# Recognizing a Basic, Greasy Helical Surface: A Nanobody Against Jg2784

The target is Jg2784, a protein from Ditrysia, the group that holds most moths and butterflies; the sequence used may be only one of its domains. The binder is a nanobody, a single antibody domain that usually grips its target through three loops, CDR1 to CDR3. The structures here are models and the effects on binding are computed from them; nothing has been tested at the bench.

Target sequence: MWRRTAQAELFRQWQGRLEAPSAGQRTIEAIRPVLQQWVKRKHGTLTFHLAQVLSGHGCFGRYLFKVAGREPTEVCHECGCATDTAQHTLADCPKWAESRKALVATVGQDLSLPAVVRAMVGSDRSWEAVVSFCEDVMVQKELAERLREDDVDSNPLRRRRVGRRQLAHNRRLPP

Starting design: DVQLVESGGGLVQPGGSLRLSCAASESTISDYFMAWYRQGPGEQRELVAVIDPKGNSGYADSVKGRFTISRDNAKNMVYLLMSNLRPEDTAVYYCNRLFDDPWGQGTQVTVSS

Co-folded model of the target and the binder:
Amino acid sequence: MWRRTAQAELFRQWQGRLEAPSAGQRTIEAIRPVLQQWVKRKHGTLTFHLAQVLSGHGCFGRYLFKVAGREPTEVCHECGCATDTAQHTLADCPKWAESRKALVATVGQDLSLPAVVRAMVGSDRSWEAVVSFCEDVMVQKELAERLREDDVDSNPLRRRRVGRRQLAHNRRLPP
Amino acid sequence: DVQLVESGGGLVQPGGSLRLSCAASESTISDYFMAWYRQGPGEQRELVAVIDPKGNSGYADSVKGRFTISRDNAKNMVYLLMSNLRPEDTAVYYCNRLFDDPWGQGTQVTVSS
């Protein structure tokens, strides 16, 4: 029996991946033009939250849904956008508009990943502005996500009444 | 595409040390940002440590000062030295390029007294 239909579907999927690279591949392609400058730079430290934003591997709806398997959707819990990505957080999410003002003042209006990476390798001031934005935003996103997980894991009524965490807290009576 | 195999996991007592290895084949990894991830029982898969092509590294707060990521580009290897292990470090550990989604079988680390 010839399985031409299955082979044709595999080929079509493979062709689509070559023509529309994954999110991680798009990040790699954005950094590649400046990779030599990245390696040879005399400024800037790779921080953990910076790495999360550059990779999309962190507290983002897409990652939490597609990779971590802990969210039911990719929705941004901060603004309701359908797909919460690192690029959405960096450039678009209205929750971070105030924090983004300081970033824009330093690196410019174009917050696409290629433009941000170019600015970072170009100056210490731009690098530090991006790092500060990533720290501020990602700490808040991580806290909010932790609270949502606790709420789901702890029945809301149990959390309010005497959940396991609540029992531990109550046992630590003040002096 | 690149093939990555994690190894070096095992059972250790609290306070112990382990060195995980990530062997790359099929392609070189010298130009890639590399990372270790972990997933504990009932936990999300989380990024633990990263290393760029220059050798600069970053760590999750939970492991900072205890874990060290390193690379040997000539051998196409990435390592994670884990010291002063705690029960909460129990997880399956995965290696991958930072910008790719983490896949694979991983290597189990169990910290138990």

Residues are numbered sequentially along each chain, not by an antibody scheme. The site on the target is mostly helical. Ile28, Ile31, Leu35, Trp38, Val39, Phe48 and Ala51 offer a greasy surface, joined by Leu46 from a loop. Around it lie basic residues, among them Arg32, Arg41 and Arg70, with His57 nearby. In the starting model, the binder's Phe33 and Val50 met the greasy part, while Asp52 paired with the target's Arg41. Each round below was judged against the working design, the best found up to that point.

## Asparagine 56 to isoleucine

Asn56 sat in CDR2, lightly touching the target's Arg41 and Leu46. The change replaced a polar side chain with a greasy, branched one. Assuming the binder acquired isoleucine 56, the complex was predicted to be less stable, so asparagine stayed. The new side chain rested against the target's Thr45 instead. A likely reason is that isoleucine gave up polar character beside a charged arginine.

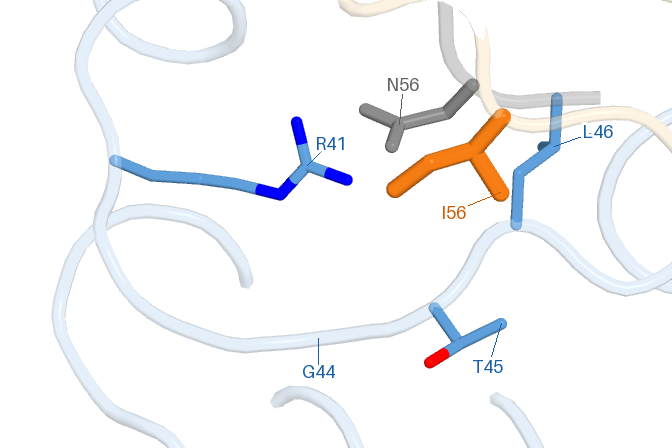
Asparagine 56 to isoleucine, with the old side chain in gray, the new one in orange and the target's Arg41, Gly44, Thr45 and Leu46 in blue. Throughout, dashed lines are the polar contacts of just the one model drawn; a bond that most other predictions lack is treated as absent in the text.

## Phenylalanine 33 to valine, with asparagine 56 to glutamate

Phe33, in CDR1, lay against the target's Trp38 and Leu46; Asn56 was still at the edge near Arg41. This round shortened the first and gave the second a negative charge. The predicted outcome of the pair was a strong destabilization of the complex, and neither change was kept. The model gave no reliable placement for the variant. Losing the aromatic ring at 33 may have mattered, but the two changes were not separated.

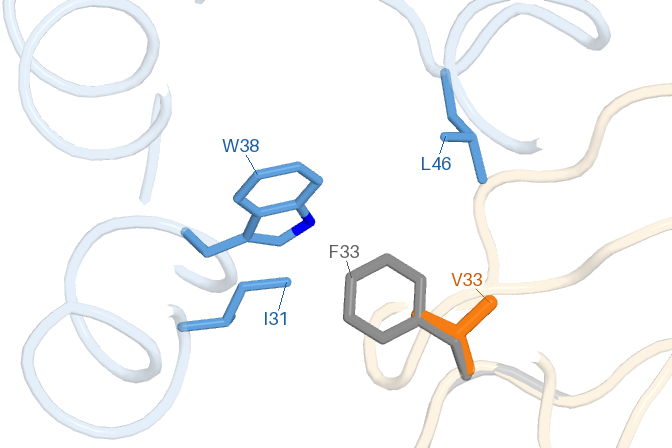
Phenylalanine 33 to valine, laid onto the earlier design's pose, with the target's Ile31, Trp38 and Leu46.

## Lysine 54 to tyrosine

Lys54, in CDR2, lay along the target's Val39 and hydrogen-bonded to the backbone of Arg41, although its positive charge was close to that arginine's own. Tyrosine would remove the charge and add a ring. With tyrosine 54 introduced, the prediction was much looser binding, and lysine was retained. No dependable pose emerged, so the cause is uncertain; loss of lysine's hydrogen bond is one plausible contributor.

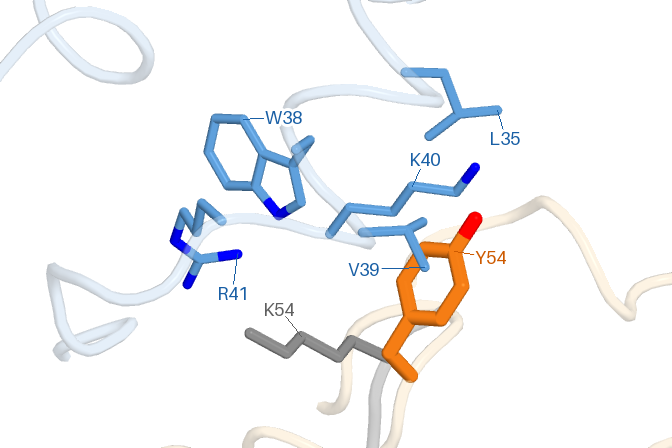
Lysine 54 to tyrosine, laid onto the earlier design's pose, with the target's Leu35, Trp38, Val39, Lys40 and Arg41.

## Valine 50 to methionine

Val50, in CDR2, was in contact with the target's Leu46 and Ala51. Methionine is also greasy, but longer and unbranched. Assuming the binder acquired methionine 50, the complex was expected to be far less stable, and valine remained. The model could not settle the variant on the target. Perhaps the longer chain was hard to accommodate here.

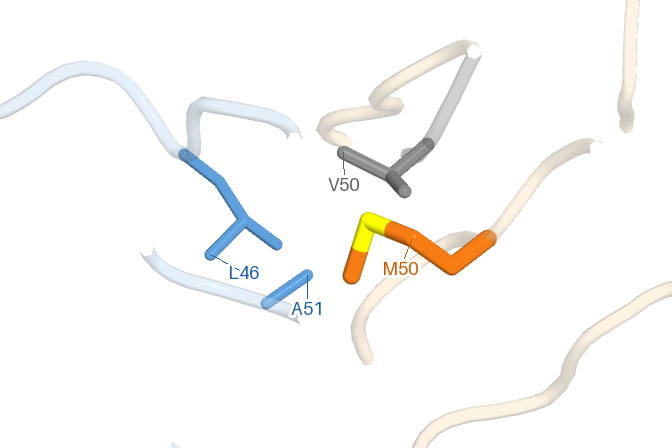
Valine 50 to methionine, with the target's Leu46 and Ala51.

## Aspartate 100 to asparagine

Asp100, in CDR3, made only slight contact with the target's His57. Asparagine is nearly the same size but carries no charge. The predicted outcome of this change was a large loss of stability in the complex, and aspartate was kept. The variant had no trustworthy pose, and the few contacts made before do not explain so large an effect. The missing negative charge is the obvious suspect, no more.

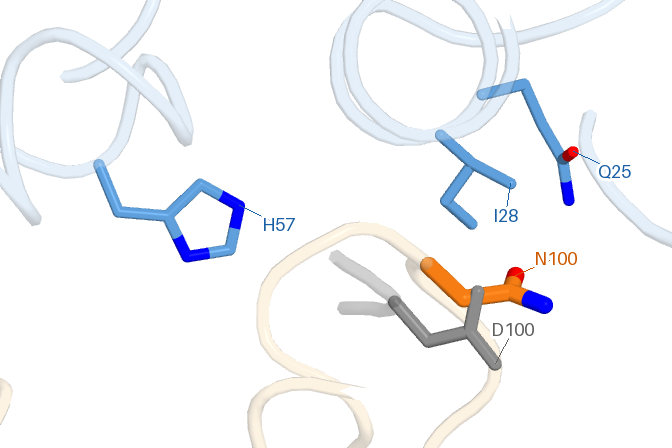
Aspartate 100 to asparagine, with the target's Gln25, Ile28 and His57.

## Valine 50 to isoleucine

This round returned to Val50, still touching the target's Leu46 and Ala51, and made it larger by a single carbon while keeping it branched. With isoleucine 50 introduced, the prediction was tighter binding, and the change was carried forward. The binder shifted on the target. Isoleucine 50 kept Ala51 but let go of Leu46, which Asn56 now touched; Tyr32 gained a hydrogen bond to Arg32, and Pro53 reached Leu35. Some CDR3 contacts were lost, including one between Leu98 and Ala51. A modest gain in greasy bulk probably suited this spot.

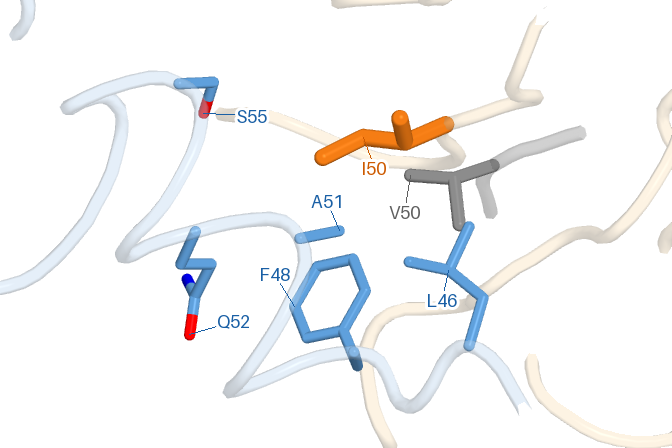
Valine 50 to isoleucine, with the target's Leu46, Phe48, Ala51, Gln52 and Ser55.

## Aspartate 31 to phenylalanine

In the working design, Asp31 of CDR1 formed a salt bridge with the target's Arg32 and touched Leu35. Phenylalanine would exchange the charge for a large ring. Assuming the binder acquired phenylalanine 31, the complex was predicted to be much less stable, so aspartate stayed. The ring did meet Ile28, Arg32 and Leu35, but the pose shifted and Tyr32 lost its hydrogen bond to Arg32. The extra greasy contact apparently did not repay the lost salt bridge.

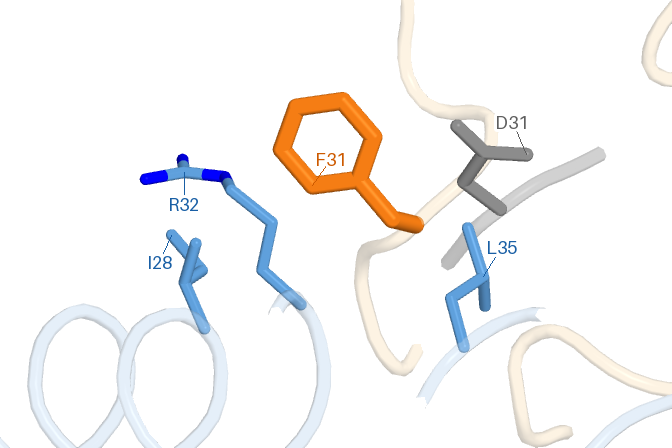
Aspartate 31 to phenylalanine, with the target's Ile28, Arg32 and Leu35.

## Tyrosine 32 to leucine, with tyrosine 59 to glutamate

Tyr32, in CDR1, lay against the target's Ile28 and hydrogen-bonded to Arg32. Tyr59, in CDR2, only brushed Phe48. Both aromatic rings were replaced, one by a greasy chain and one by an acid. The predicted outcome was a severe destabilization of the complex, and both tyrosines were kept. The variant could not be placed with confidence. Leucine cannot make tyrosine's side-chain hydrogen bond, which may be part of the story, though the round cannot divide the blame.

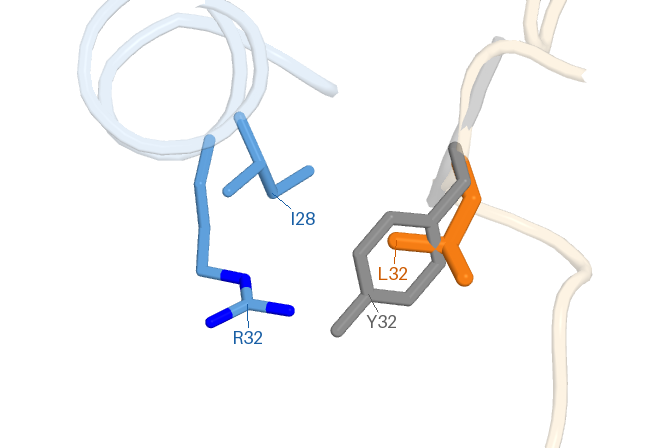
Tyrosine 32 to leucine, laid onto the earlier design's pose, with the target's Ile28 and Arg32.

## Lysine 54 to tyrosine, on the isoleucine 50 background

The earlier change was repeated now that position 50 was isoleucine. Lys54 still touched the target's Val39 and hydrogen-bonded to the backbone of Arg41. With tyrosine 54 introduced, much looser binding was again predicted, and lysine stayed. This time the pose was readable. The ring lay against Ile28, Ile31, Leu35, Trp38 and Val39, but the binder moved, and Asp31 and Tyr32 lost contacts with Leu35, Ile28 and Arg32. The new ring seems to have gained its surface at its neighbors' expense.

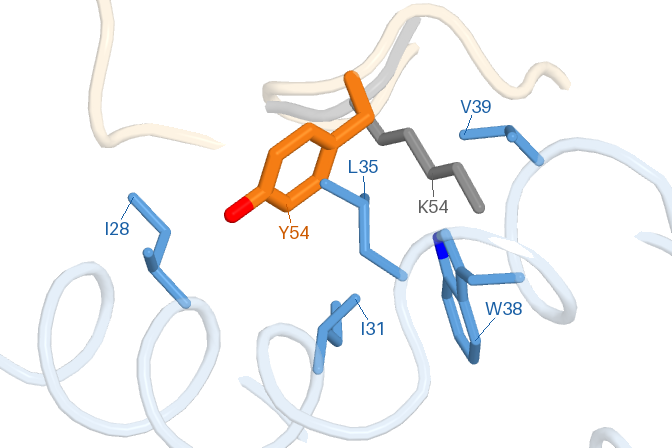
Lysine 54 to tyrosine, the old binder laid onto the new pose, with the target's Ile28, Ile31, Leu35, Trp38 and Val39.

## Glycine 58 to proline

Gly58, near the end of CDR2, has no side chain and scarcely met the target's Phe48. Proline would add a small, greasy, rigid one. Assuming the binder acquired proline 58, the complex was predicted to be more stable, and proline joined the working design. It touched Leu46, Thr47 and Phe48. After a shift in pose, Lys54 also hydrogen-bonded to the backbone of Val39 and Asn56 to Arg41, while a backbone hydrogen bond between Leu98 and Gly24 disappeared. The added greasy surface is a likely source of the gain.

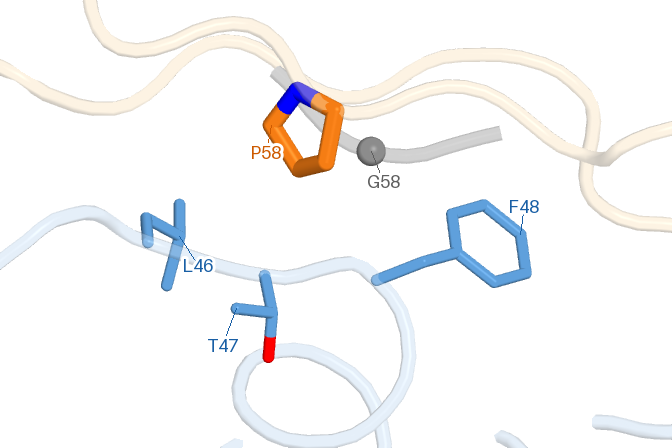
Glycine 58 to proline, with the target's Leu46, Thr47 and Phe48.

## Asparagine 56 to serine, with phenylalanine 99 to methionine

Asn56 now hydrogen-bonded to the target's Arg41 and to the backbone of Leu46, whose side chain it also touched. Phe99, in CDR3, lay against Gly24 and Ile28. The round put a smaller polar residue at 56 and a flexible greasy one at 99. The predicted outcome was a more stable complex, and both changes were carried forward. Serine 56 kept only the contact with Leu46; methionine 99 kept Gly24 and exchanged Ile28 for Gln25. On paper this was a net loss of contacts, so they do not explain the gain, nor can it be assigned to either change.

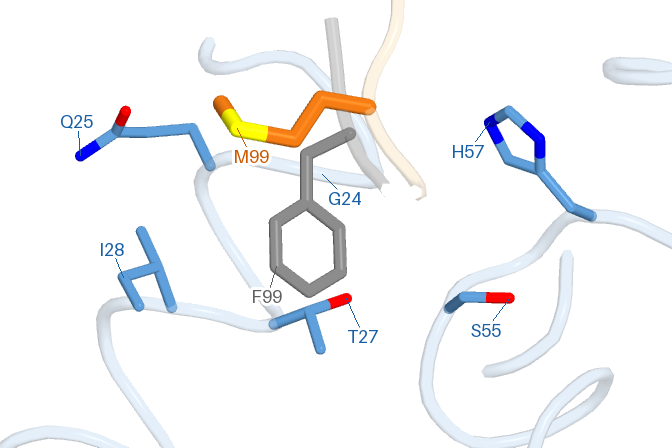
Phenylalanine 99 to methionine, with the target's Gly24, Gln25, Thr27, Ile28, Ser55 and His57.

## Aspartate 31 to tyrosine, with phenylalanine 33 to glutamine

Asp31 still held its salt bridge to the target's Arg32, and Phe33 now met Ile31, Trp38 and Leu46. The round removed the charge from one and the ring from the other. With both introduced, the prediction was much looser binding, and neither was kept. No reliable pose was found. Each change removed chemistry that matched the facing surface, a charge in one case and a greasy ring in the other, but their shares cannot be told apart.

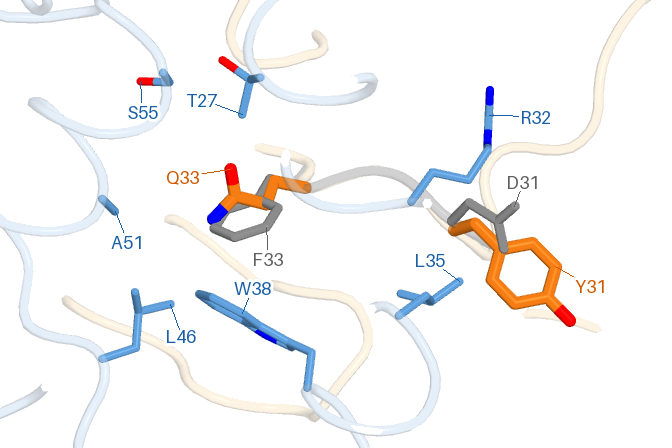
Phenylalanine 33 to glutamine and aspartate 31 to tyrosine, laid onto the earlier design's pose, with the target's Thr27, Arg32, Leu35, Trp38, Leu46, Ala51 and Ser55.

## Tyrosine 59 to lysine, with aspartate 100 to asparagine

Tyr59 still only skimmed the target's Phe48, while Asp100 now touched Ser22. One change brought in a positive charge and the other removed a negative one. Assuming the binder acquired both, the complex was predicted to be less stable, and both were dropped. Lysine 59 found no lasting partner; asparagine 100 stayed on Ser22. Elsewhere, Asp52 regained its salt bridge with Arg41, but Ile50 lost Phe48 and Lys54 lost its hydrogen bond to the backbone of Val39. Making the binder more positive may be unhelpful beside so basic a target.

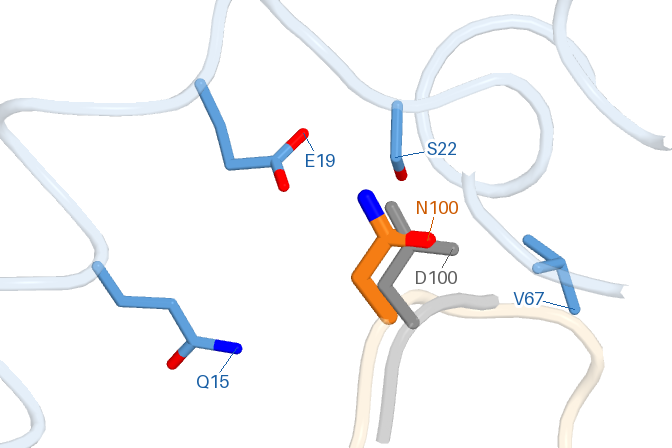
Aspartate 100 to asparagine, the old binder laid onto the new pose, with the target's Gln15, Glu19, Ser22 and Val67.

## Proline 58 to alanine

Pro58 touched the target's Leu46, Thr47 and Phe48. Alanine is smaller and lacks proline's ring, so this round asked whether the ring was needed. The predicted outcome was a complex about as stable as before, and proline was left in place. Alanine touched the same three residues, and Asp52 gained a salt bridge with Arg41. A small greasy side chain, rather than proline in particular, appears to be enough here.

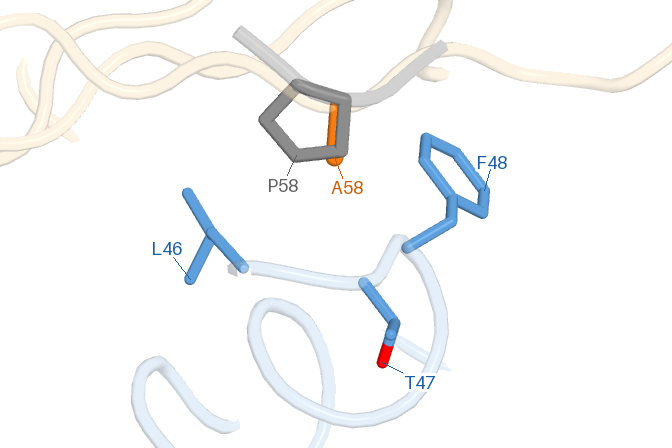
Proline 58 to alanine, with the target's Leu46, Thr47 and Phe48.

## Aspartate 52 to tyrosine, with arginine 97 to serine

Asp52, in CDR2, hydrogen-bonded to the target's Trp38 and touched Leu46. Arg97, in CDR3, had no steady contact with the target. The round replaced an acid with a bulky ring and a basic residue with a small polar one. With both introduced, much looser binding was predicted, and the working design was unchanged. The variant had no dependable pose. Loss of the acid near Arg41 is a reasonable suspect, though arginine 97 was altered too.

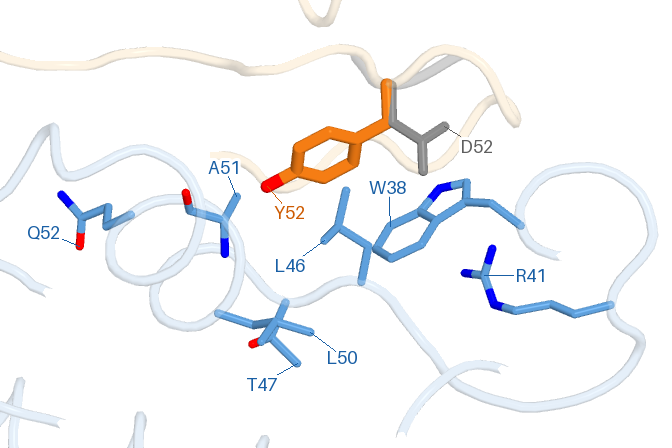
Aspartate 52 to tyrosine, laid onto the earlier design's pose, with the target's Trp38, Arg41, Leu46, Thr47, Leu50, Ala51 and Gln52.

## Aspartate 31 to glutamate, with lysine 54 to leucine

Asp31 paired with the target's Arg32 and touched Leu35. Lys54 hydrogen-bonded to the backbone of Val39 and Arg41 and lay against both. Glutamate would keep the acid on a longer arm; leucine would keep the grease but lose the charge. Assuming the binder acquired both, the complex was expected to be far less stable, and neither was adopted. Glutamate 31 held the salt bridge but lost Leu35, and leucine 54 touched only Val39. Leucine's side chain cannot hydrogen-bond, which probably contributed.

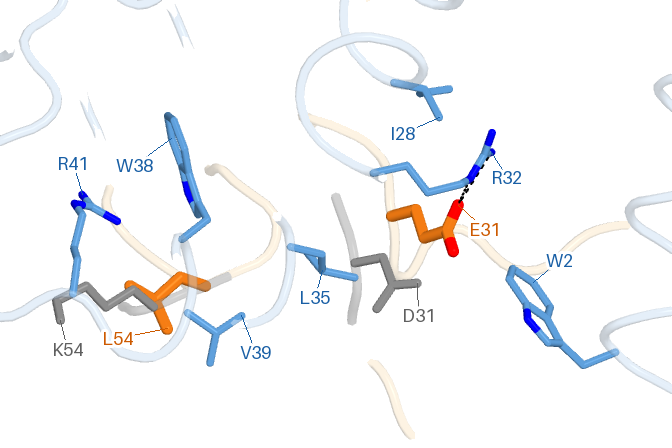
Lysine 54 to leucine and aspartate 31 to glutamate, with the target's Trp2, Ile28, Arg32, Leu35, Trp38, Val39 and Arg41.

## Tyrosine 59 to tryptophan

Tyr59 remained at the margin, near the target's Phe48. Tryptophan would keep an aromatic ring but make it larger and remove the hydroxyl. The predicted outcome was a less stable complex, and tyrosine stayed. Tryptophan 59 met Phe48 just as lightly, and Phe33 gained a contact with Thr27. These contacts do not account for the loss.

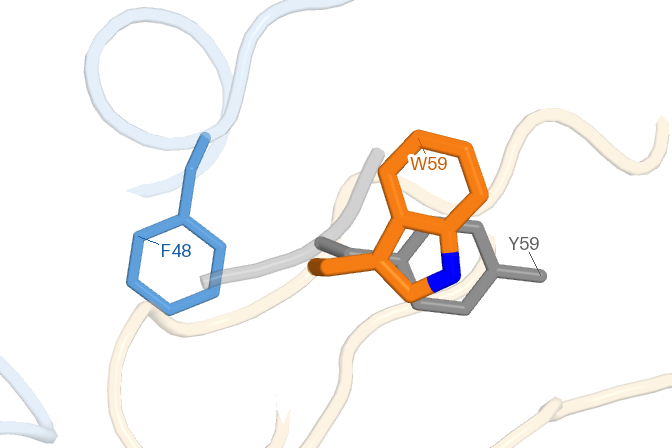
Tyrosine 59 to tryptophan, with the target's Phe48.

## The final design

The best design overall carried four changes from the start: isoleucine 50, serine 56, proline 58 and methionine 99. It was predicted to bind far better than the starting design.

Final design: DVQLVESGGGLVQPGGSLRLSCAASESTISDYFMAWYRQGPGEQRELVAIIDPKGSSPYADSVKGRFTISRDNAKNMVYLLMSNLRPEDTAVYYCNRLMDDPWGQGTQVTVSS

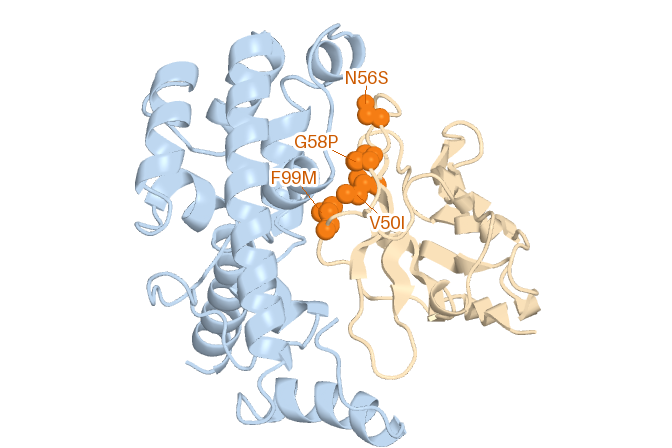
The whole final complex, with the target in pale blue, the binder in pale orange and the side chains that differ from the start as orange spheres.

## What this target wants from a binder

The predictions favor a binder that matches a greasy helical surface edged with positive charge. In CDR1, position 31 favors aspartate, which pairs with the target's Arg32: removing the charge alone was costly, and glutamate did no better in a round that also altered Lys54. Tyrosine 32 and phenylalanine 33 are best kept, though the evidence comes only from paired changes.

In CDR2, position 50 favors a compact, branched greasy side chain; isoleucine improved on valine, while the longer methionine fared badly. Position 54 favors lysine, whose side chain hydrogen-bonds to the target's backbone. Tyrosine failed there twice, even when it touched more of the target, a reminder that more contact need not mean better binding. Position 58 favors a small greasy side chain over none, with alanine and proline about equal. Position 56 seems to tolerate small polar residues better than isoleucine, but serine was tested only alongside methionine 99. Aspartate 52 is also worth keeping, with the same caution about paired evidence.

At the edges, tyrosine 59 and aspartate 100 touch little, yet no replacement tried at either improved the prediction. The things to avoid are giving up acids that face the target's arginines, trading lysine 54 for a greasy or aromatic residue, and judging a position unimportant because its contacts look few.